How does an antibody grip a patch of beta sheet where acidic side chains lie beside greasy ones? Covering the hydrophobic groups pays, but taking water away from a carboxylate costs energy unless a partner replaces it. This is the problem posed by our target, a RelE/ParE family toxin of a type II toxin-antitoxin system from unclassified Elusimicrobiota, possibly one domain of the full protein.

Target sequence: MWAIEYVHEAVKQLKSLPASDRRKVITKLEKTAETENPTLFPHVNFLAGKLKGFYRLRVSNIRVIFQMEHGSRTITVFTVLHRKNAYRKK

Starting antibody Fv: VH: EVQLVESGGGVVQPGRSLRLSCAASGFTLSSYRMHWVRQAPGKGPEWVAVIFPNNGYTHSADSVKGRFTISRDNSFNTLYLQMNSLGPEDTAVYYCARLLHRPGGGTASRYFDFWGQGTLVTVSS VL: QSVLTQPPSVSGAPGQRVTISCTGSSSNMGARSFVHWYQQLPGRAPKLLIFDNNKRPSGVPDRFSGSKSGTSASLAITGLQTEDEAYYYCQSSTFDASDIVFGGGTKVTVL

Backbone model:
Amino acid sequence: MWAIEYVHEAVKQLKSLPASDRRKVITKLEKTAETENPTLFPHVNFLAGKLKGFYRLRVSNIRVIFQMEHGSRTITVFTVLHRKNAYRKK
Amino acid sequence: EVQLVESGGGVVQPGRSLRLSCAASGFTLSSYRMHWVRQAPGKGPEWVAVIFPNNGYTHSADSVKGRFTISRDNSFNTLYLQMNSLGPEDTAVYYCARLLHRPGGGTASRYFDFWGQGTLVTVSS
Amino acid sequence: QSVLTQPPSVSGAPGQRVTISCTGSSSNMGARSFVHWYQQLPGRAPKLLIFDNNKRPSGVPDRFSGSKSGTSASLAITGLQTEDEAYYYCQSSTFDASDIVFGGGTKVTVL
């Protein structure tokens, strides 16, 4: 089982979602974290270019950008935005 | 045996820059979330900056954002803090510290299991 | 930046019990946060004493204990000894990776 945490910007983005969308994202992340290998979870894709080393989880029209710390078995969420606005600031 | 040894502190004038180093031994620095934490005279510790394992993502406290940069050199197992535009409010003992997140713990469990002995930075005119 | 509130000092005689409070807000010490405690001996770096509210690392005597209720936490030292004279700091953590907040510290004096 993987732990889940959020960078500060992702916390703000979660809080800005409608409550139903926020619940969907949290539930899907929890299911992803319960798997042995989150990279194989449905709707998870590896990212390229400027976001190399990051993963994207799709939850309805919401995109979740995250990385994994294998040593601590932690999923760190960096971005939670609607598809049109799913940009991440590094 | 885990060791963290800070160096590079000293007395500097306001507006100047200083670079701190933290030599790590007994563990691989890039496998842990590493932090700088400072402690002003007579005050509690204040978190300054973090560098994440492997990918090297960094984040800094609002009080130092844009002025301080955390980095590491994996070849020398060494952590750095570049401090620019120093002011009197930056006077403190600076510690490097290793963050531990327990496997299977809660999502909010983050604490520092090892601290260096610190290096003093004094900013005075 | 937010600071957790601790009393500046507490004192007790050898063998007595002392407690140190640590108070925060719902944003830095709410239901989904953990409190950790550090001991700082004079001239030394902080050392982890209690983690995850009430757990002791290996090597920490059981006369040190912690608790958390609401936005307050407490460190208790029973059977106070002269070597316990030090500064004690609380630290909170939340699911926000940037929420690492310390208290101002409490000096424990052994009479």
């Amino acid at each position: 089982m993987w732990a889940i945490e959020y960078v500060h910007e992702a916390v703000k983005q979660l809080k800005s979602l409608p409550a139903s969308d926020r619940r969907k994202v949290i539930t899907k992340l929890e299911k992803t974290a319960e798997t042995e290998n989150p990279t194989l979870f449905p709707h998870v894709n590896f990212l390229a270019g400027k976001l190399k080393g990051f993963y994207r989880l799709r939850v309805s029209n919401i995109r979740v950008i995250f990385q994994m710390e294998h040593g601590s078995r932690t999923i760190t969420v960096f971005t939670v935005l609607h598809r049109k606005n799913a940009y991440r600031k590094k | 045996e885990v060791q963290l040894v800070e160096s590079g502190g000293g007395v500097v004038q306001p507006g100047r820059s200083l670079r701190l180093s933290c030599a790590a031994s007994g563990f691989t620095l890039s496998s842990y979330r590493m932090h700088w934490v400072r402690q002003a005279p007579g005050k509690g510790p204040e978190w300054v900056a973090v560098i994440f394992p492997n990918n090297g993502y960094t984040h800094s406290a609002d009080s130092v954002k844009g002025r301080f940069t955390i980095s590491r050199d994996n070849s020398f197992n060494t952590l750095y803090l570049q401090m620019n535009s120093l002011g009197p409010e930056d006077t403190a003992v600076y510690y490097c510290a290793r963050l531990l997140h327990r496997p299977g713990g809660g999502t909010a469990s983050r604490y520092f299991d090892f601290w260096g002995q610190g290096t003093l930075v004094t900013v005075s005119s | 930046q937010s600071v957790l509130t601790q009393p500046p000092s507490v004192s007790g005689a050898p063998g007595q019990r002392v407690t140190i409070s640590c108070t925060g807000s719902s944003s830095n010490m709410g239901a989904r946060s953990f409190v950790h405690w550090y001991q700082q001996l004079p001239g030394r770096a902080p050392k982890l004493l209690i983690f995850d509210n009430n757990k002791r690392p290996s090597g920490v005597p059981d006369r040190f204990s912690g608790s958390k209720s609401g936005t307050s936490a407490s460190l208790a030292i029973t059977g106070l000894q002269t070597e316990d004279e030090a500064y004690y700091y609380c630290q909170s953590s939340t699911f926000d990776a940037s929420d690492i907040v310390f208290g101002g510290g409490t000096k424990v004096t052994v009479l």

All structures here are predicted, and every effect on binding is a computed judgement of the modelled interface, never a measurement. Numbering runs sequentially along each chain. Antibody residues carry VH or VL, and all others belong to the target.

At the start, VH Arg33 forms salt bridges with Glu5 and Glu69, VH Arg110 also pairs with Glu5, and VH Tyr57 rests on Val7 and Phe78. VL Phe95 and VL Ala97 make backbone hydrogen bonds with Tyr6. Each variant is built on the template, the best design so far, and compared with it.

What happens with VH P53E, in CDR-H2?

Result: Predicted binding is improved, and this variant becomes the template. The proline lay against Glu69, and the glutamate now puts a like charge near it. VL Ala97 gains contact with Glu5, but VH Arg33 loses its bridge to Glu69 and VH Thr107 leaves Ile4. These contacts do not explain the gain.

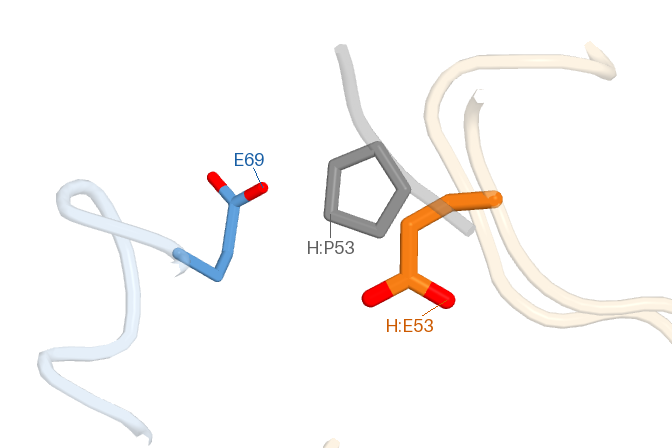
VH P53E near Glu69, with the old side chain gray, the new one orange and target residues blue, as in all close-ups. Only one of the repeated predictions is pictured each time, with dashes for its possible hydrogen bonds; the text follows the consensus of the predictions, so the two can differ.

What do VH N54R/H101L and VL D96Q do together?

Result: The variant is superior by the score, and all three replacements are carried forward. VH Asn54 only grazed Glu69, whereas arginine forms a salt bridge with it. In CDR-H3, VH Leu101 keeps the histidine's contact with Ser72 and adds Glu5 and Thr74. VL Gln96 stays on Val11 but loses the hydrogen bond to His8, while VH Phe52 gains Phe78. Charge pairing and broader packing plausibly help, though their shares cannot be separated.

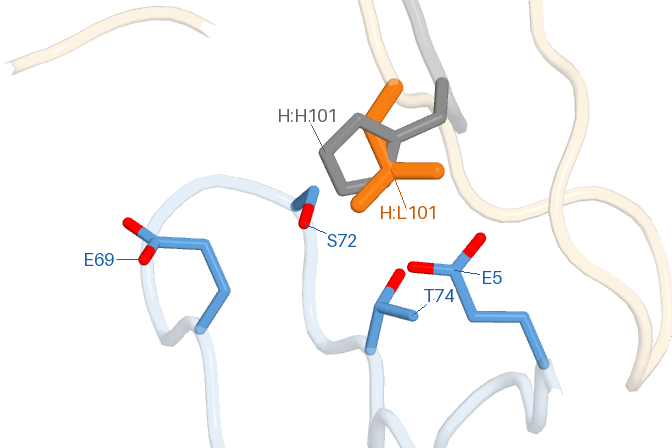
VH H101L with Glu5, Glu69, Ser72 and Thr74.

How does the isomeric replacement VH L101I compare?

Result: Predicted binding is essentially unchanged, so the template keeps leucine. Isoleucine, branched nearer the backbone, retains Ser72 but loses Glu5 and Thr74, and VH Asn55 slips off Phe78. Those particular contacts appear to matter little.

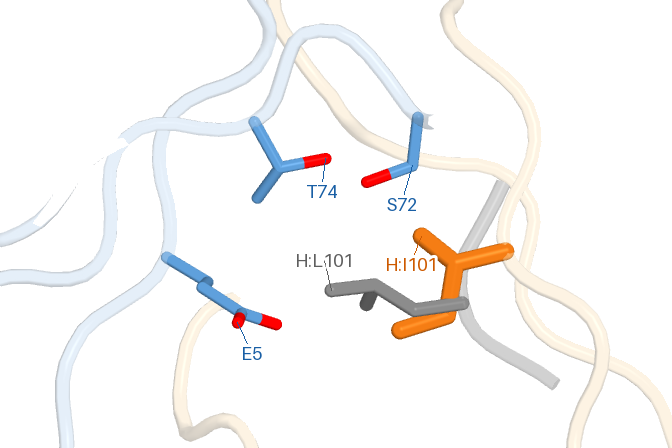
VH L101I beside Glu5, Ser72 and Thr74.

What follows from VH Y57R, an aromatic ring exchanged for a positive charge?

Result: Predicted binding is sharply reduced, and the template stays. Tyrosine covered Val7 and Phe78, but the variant cannot be placed reliably on the target, so its contacts are unknown. This hydrophobic patch probably suits a ring better than a charged group that needs solvation.

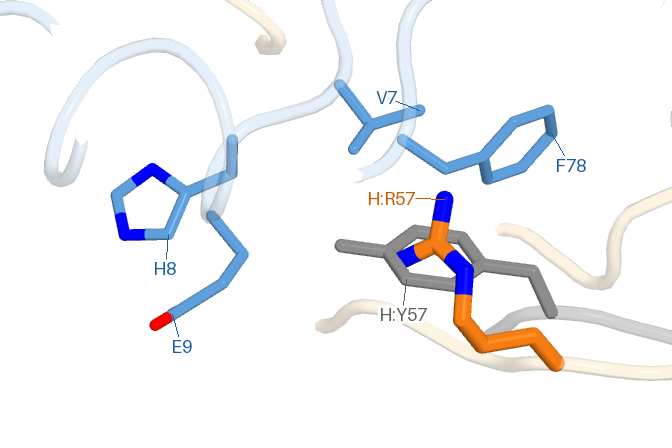
VH Y57R laid onto the template's pose, near Val7, His8, Glu9 and Phe78.

And VH R33N/Y57F/A108P, with a replacement in each heavy-chain CDR?

Result: This variant is far inferior by the score and is set aside, its binding geometry uncertain. Asparagine lacks the charge with which VH Arg33 paired with Glu5. VH Phe57 lacks the tyrosine hydroxyl, and proline stiffens the loop where VH Ala108 brushed Ala3, Ile4, Glu5 and Thr74. The missing charge is a reasonable suspect, but it is not tested alone.

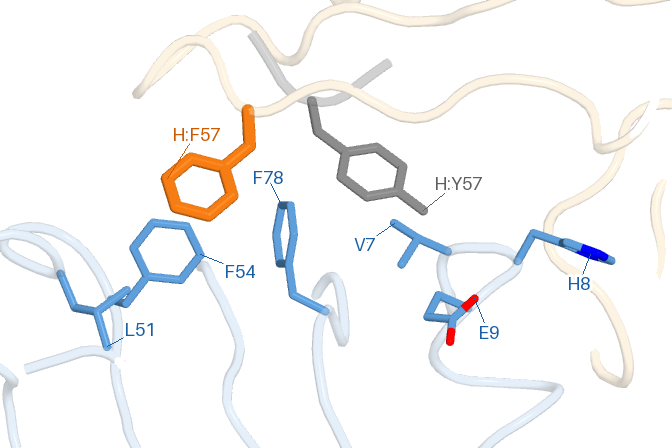
VH Y57F with Val7, His8, Glu9, Leu51, Phe54 and Phe78.

Where do VH R54D/L101V and VL F95Y lead?

Result: Predicted binding is greatly reduced, and none is kept. VH Asp54 turns the salt bridge with Glu69 into a meeting of like charges, and the shorter VH Val101 hardly reaches Ser72 and Thr74. VL Tyr95 preserves the phenylalanine's backbone hydrogen bond and packing with Tyr6. The charge reversal seems the likeliest cause, perhaps compounded by looser packing.

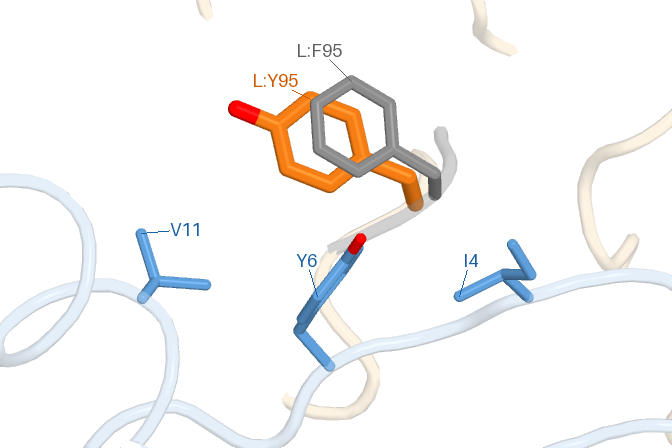
VL F95Y with Ile4, Tyr6 and Val11.

What is the effect of VH R33K/G105E?

Result: By the score it is much inferior, leaving the template in place. Lysine still forms the salt bridge with Glu5, and VH position 105 has no lasting target contact before or after. Yet VH Leu101 and VH Pro103 both leave Ser72, the latter gaining Ala3, and VH Asn55 loses Phe78. Removing a flexible glycine may reshape CDR-H3, or lysine may be a poor substitute for arginine's broad guanidinium.

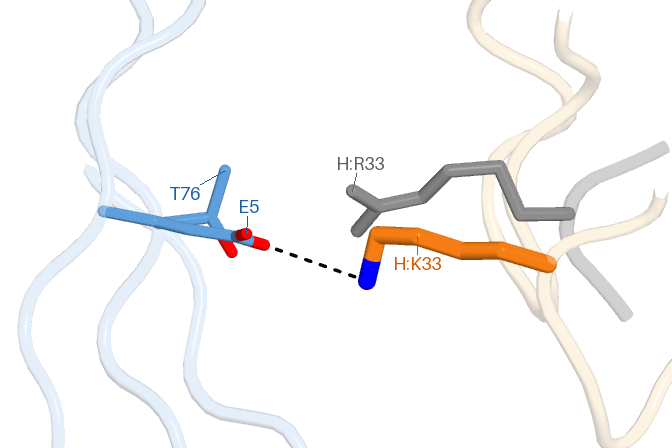
VH R33K beside Glu5 and Thr76.

How does VH A108P fare alongside VL F34A?

Result: Predicted binding is improved, giving a new template with both replacements. Where alanine only brushed the sheet, VH Pro108 sits against Ala3, Glu5 and Thr74. Its ring may both fill space and steady the loop. VL position 34, in CDR-L1, has no steady target contact in either form, so any contribution is probably indirect. Notice that the same proline appeared in a much inferior variant: a combination's outcome is no verdict on each member.

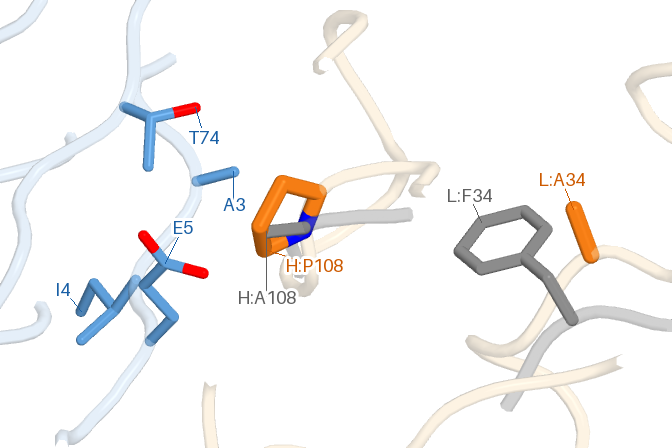
VH A108P and VL F34A, with Ala3, Ile4, Glu5 and Thr74.

What does one added hydroxyl do in VH F52Y?

Result: Predicted binding is reduced, so phenylalanine stays. Both rings lie on Val7 and Phe78, and the contacts show no cause. Possibly the hydroxyl loses water without finding a partner.

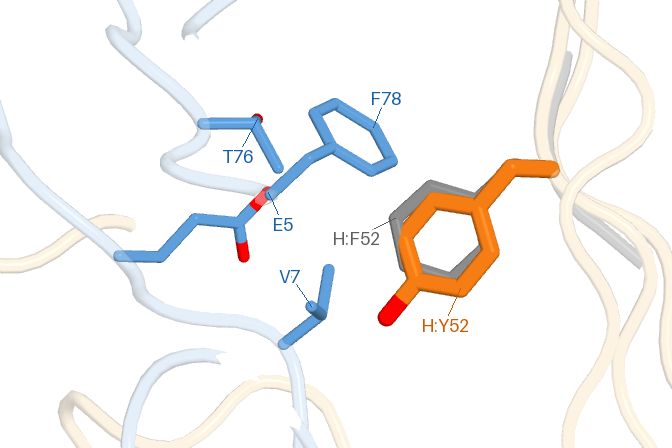
VH F52Y with Glu5, Val7, Thr76 and Phe78.

What about VH N55L/H59T/P103L?

Result: The variant is far inferior by the score and is dropped. VH Asn55 hydrogen-bonded to Gln67 and touched Phe78, whereas leucine lies on the target's Gly53 and Phe54. VH Thr59 gives up His8, and VH Leu103 trades Ser72 for Glu5. The antibody shifts, and VH Gly106 loses its backbone hydrogen bond with Ile4. New contacts, including a hydrogen bond from VH Arg54 to the Met68 backbone, apparently do not compensate.

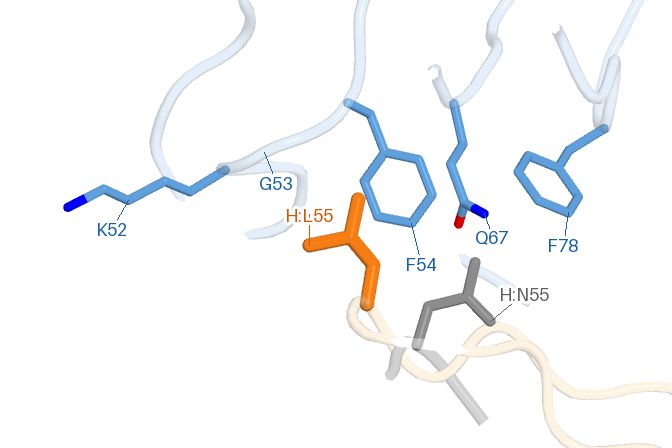
VH N55L with Lys52, Gly53, Phe54, Gln67 and Phe78.

What does VH R54I do on its own?

Result: Predicted binding is reduced, and arginine is retained. Isoleucine leans on Gln67, but the salt bridge to Glu69 is gone. Because this replacement stands alone, it is good evidence that the charge pairing contributes, consistent with the earlier aspartate variant.

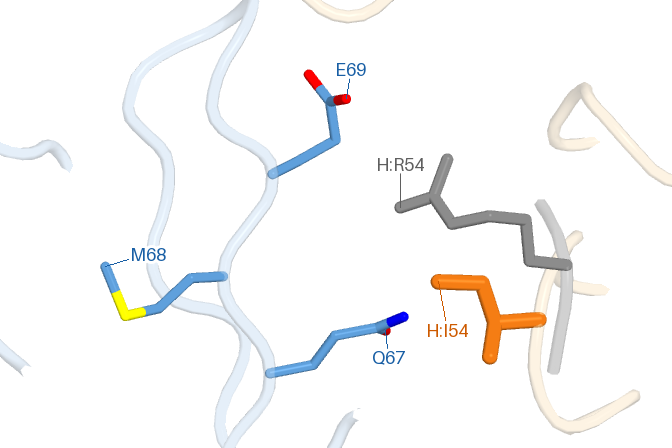
VH R54I beside Gln67, Met68 and Glu69.

How does the interface respond to VH Y57D/L101G/P103N?

Result: Predicted binding is heavily reduced, and the template stands. VH Asp57 loses Val7 and scarcely meets Phe78, while VH Gly101 loses Thr74 and only skims Ser72. VH Asn103 leaves Ser72 for Ala3 and hydrogen bonds to the backbone of Met1 and Arg73. VH Arg110 takes over the Glu69 bridge from VH Arg54. The new polar contacts seem unable to repay the lost hydrophobic cover.

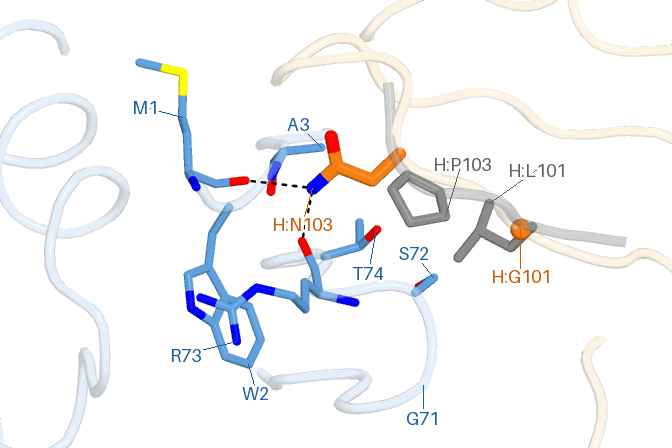
VH P103N/L101G with Met1, Ala3, Ser72, Arg73 and Thr74.

What if VL Q96D restores the starting residue in CDR-L3?

Result: Predicted binding is about the same, and glutamine stays. Both side chains now touch His8 and Val11, and aspartate adds a hydrogen bond to His8 without evident benefit. This suggests that the earlier triple replacement owed its gain mainly to VH.

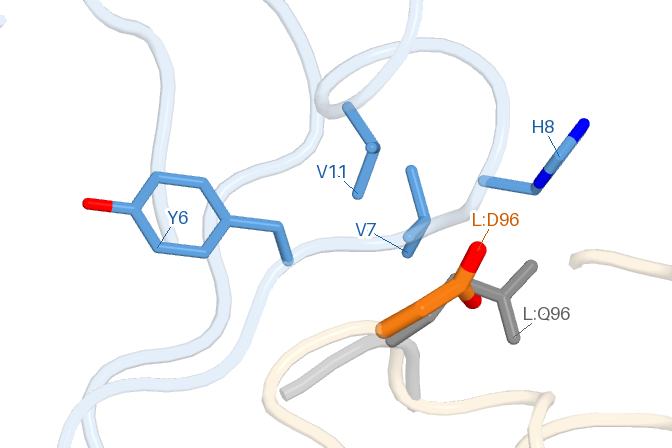
VL Q96D with Tyr6, Val7, His8 and Val11.

What comes of VH R54P/P108D?

Result: It is far inferior by the score and is not adopted. No dependable pose emerges, so we can only reason from what is removed. VH Pro54 cannot form the salt bridge with Glu69, and VH Asp108 puts an acid where proline fitted against Ala3, Thr74 and the acidic Glu5. Either could be responsible.

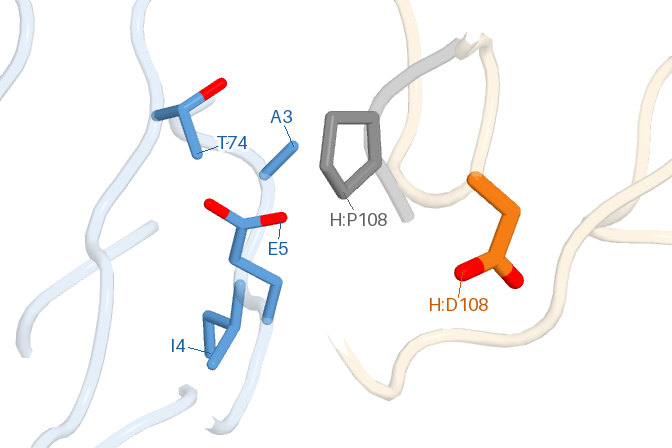
VH P108D laid onto the template's pose, with Ala3, Ile4, Glu5 and Thr74.

And what does VH E53D/Y57F/H59N do to CDR-H2?

Result: Predicted binding is reduced, so the template is kept. VH Asp53 still holds a like charge near Glu69, and VH Phe57 still covers Val7 and Phe78. VH Asn59 makes only glancing contact with His8, where histidine packed, while VL Ala97 gains Val7. The looser fit at His8 may matter, but so may the shorter acid or the missing hydroxyl.

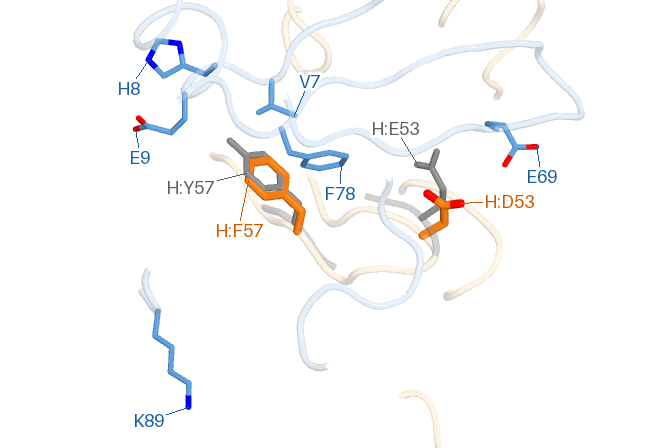
VH Y57F/E53D with Val7, His8, Glu9, Glu69, Phe78 and Lys89.

The best design overall therefore carries VH P53E/N54R/H101L/A108P and VL F34A/D96Q. Its predicted binding is greatly improved over the start, and its interface is modelled with confidence.

Final antibody Fv: VH: EVQLVESGGGVVQPGRSLRLSCAASGFTLSSYRMHWVRQAPGKGPEWVAVIFERNGYTHSADSVKGRFTISRDNSFNTLYLQMNSLGPEDTAVYYCARLLLRPGGGTPSRYFDFWGQGTLVTVSS VL: QSVLTQPPSVSGAPGQRVTISCTGSSSNMGARSAVHWYQQLPGRAPKLLIFDNNKRPSGVPDRFSGSKSGTSASLAITGLQTEDEAYYYCQSSTFQASDIVFGGGTKVTVL

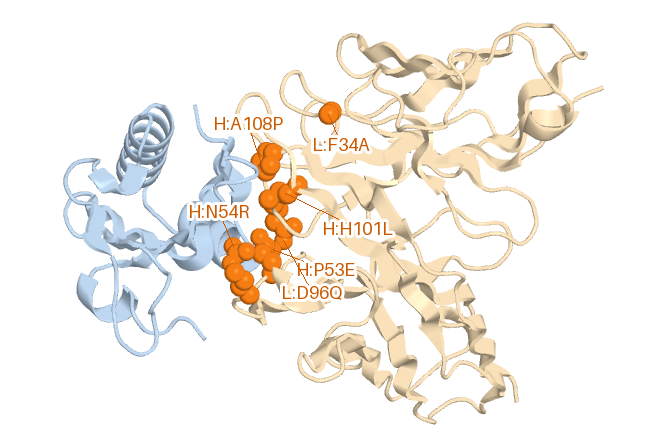
The whole final complex, with the target pale blue, the antibody pale orange and side chains that differ from the start as orange spheres.

So what does this target want? The predictions favor positive partners for its acids: arginine at VH 54 for Glu69, and at VH 33 and VH 110 for Glu5, although only VH 54 is tested alone. They favor aromatic cover for Val7 and Phe78, with phenylalanine at VH 52 and tyrosine at VH 57. In CDR-H3, leucine or isoleucine suits VH 101 near Ser72, and proline at VH 108 fits against Ala3, Glu5 and Thr74.

The favored design also keeps VH Asn55 on Gln67, VH His59 on His8, and backbone hydrogen bonds from VH Gly106 to Ile4 and from VL Phe95 and VL Ala97 to Tyr6. VL 96 accepts glutamine or aspartate. The predictions argue against charge at VH 57, a hydroxyl at VH 52 and loss of the positive charge at VH 54. Even so, the favored VH Glu53 lies close to Glu69, so like charges alone are no reason to reject a design.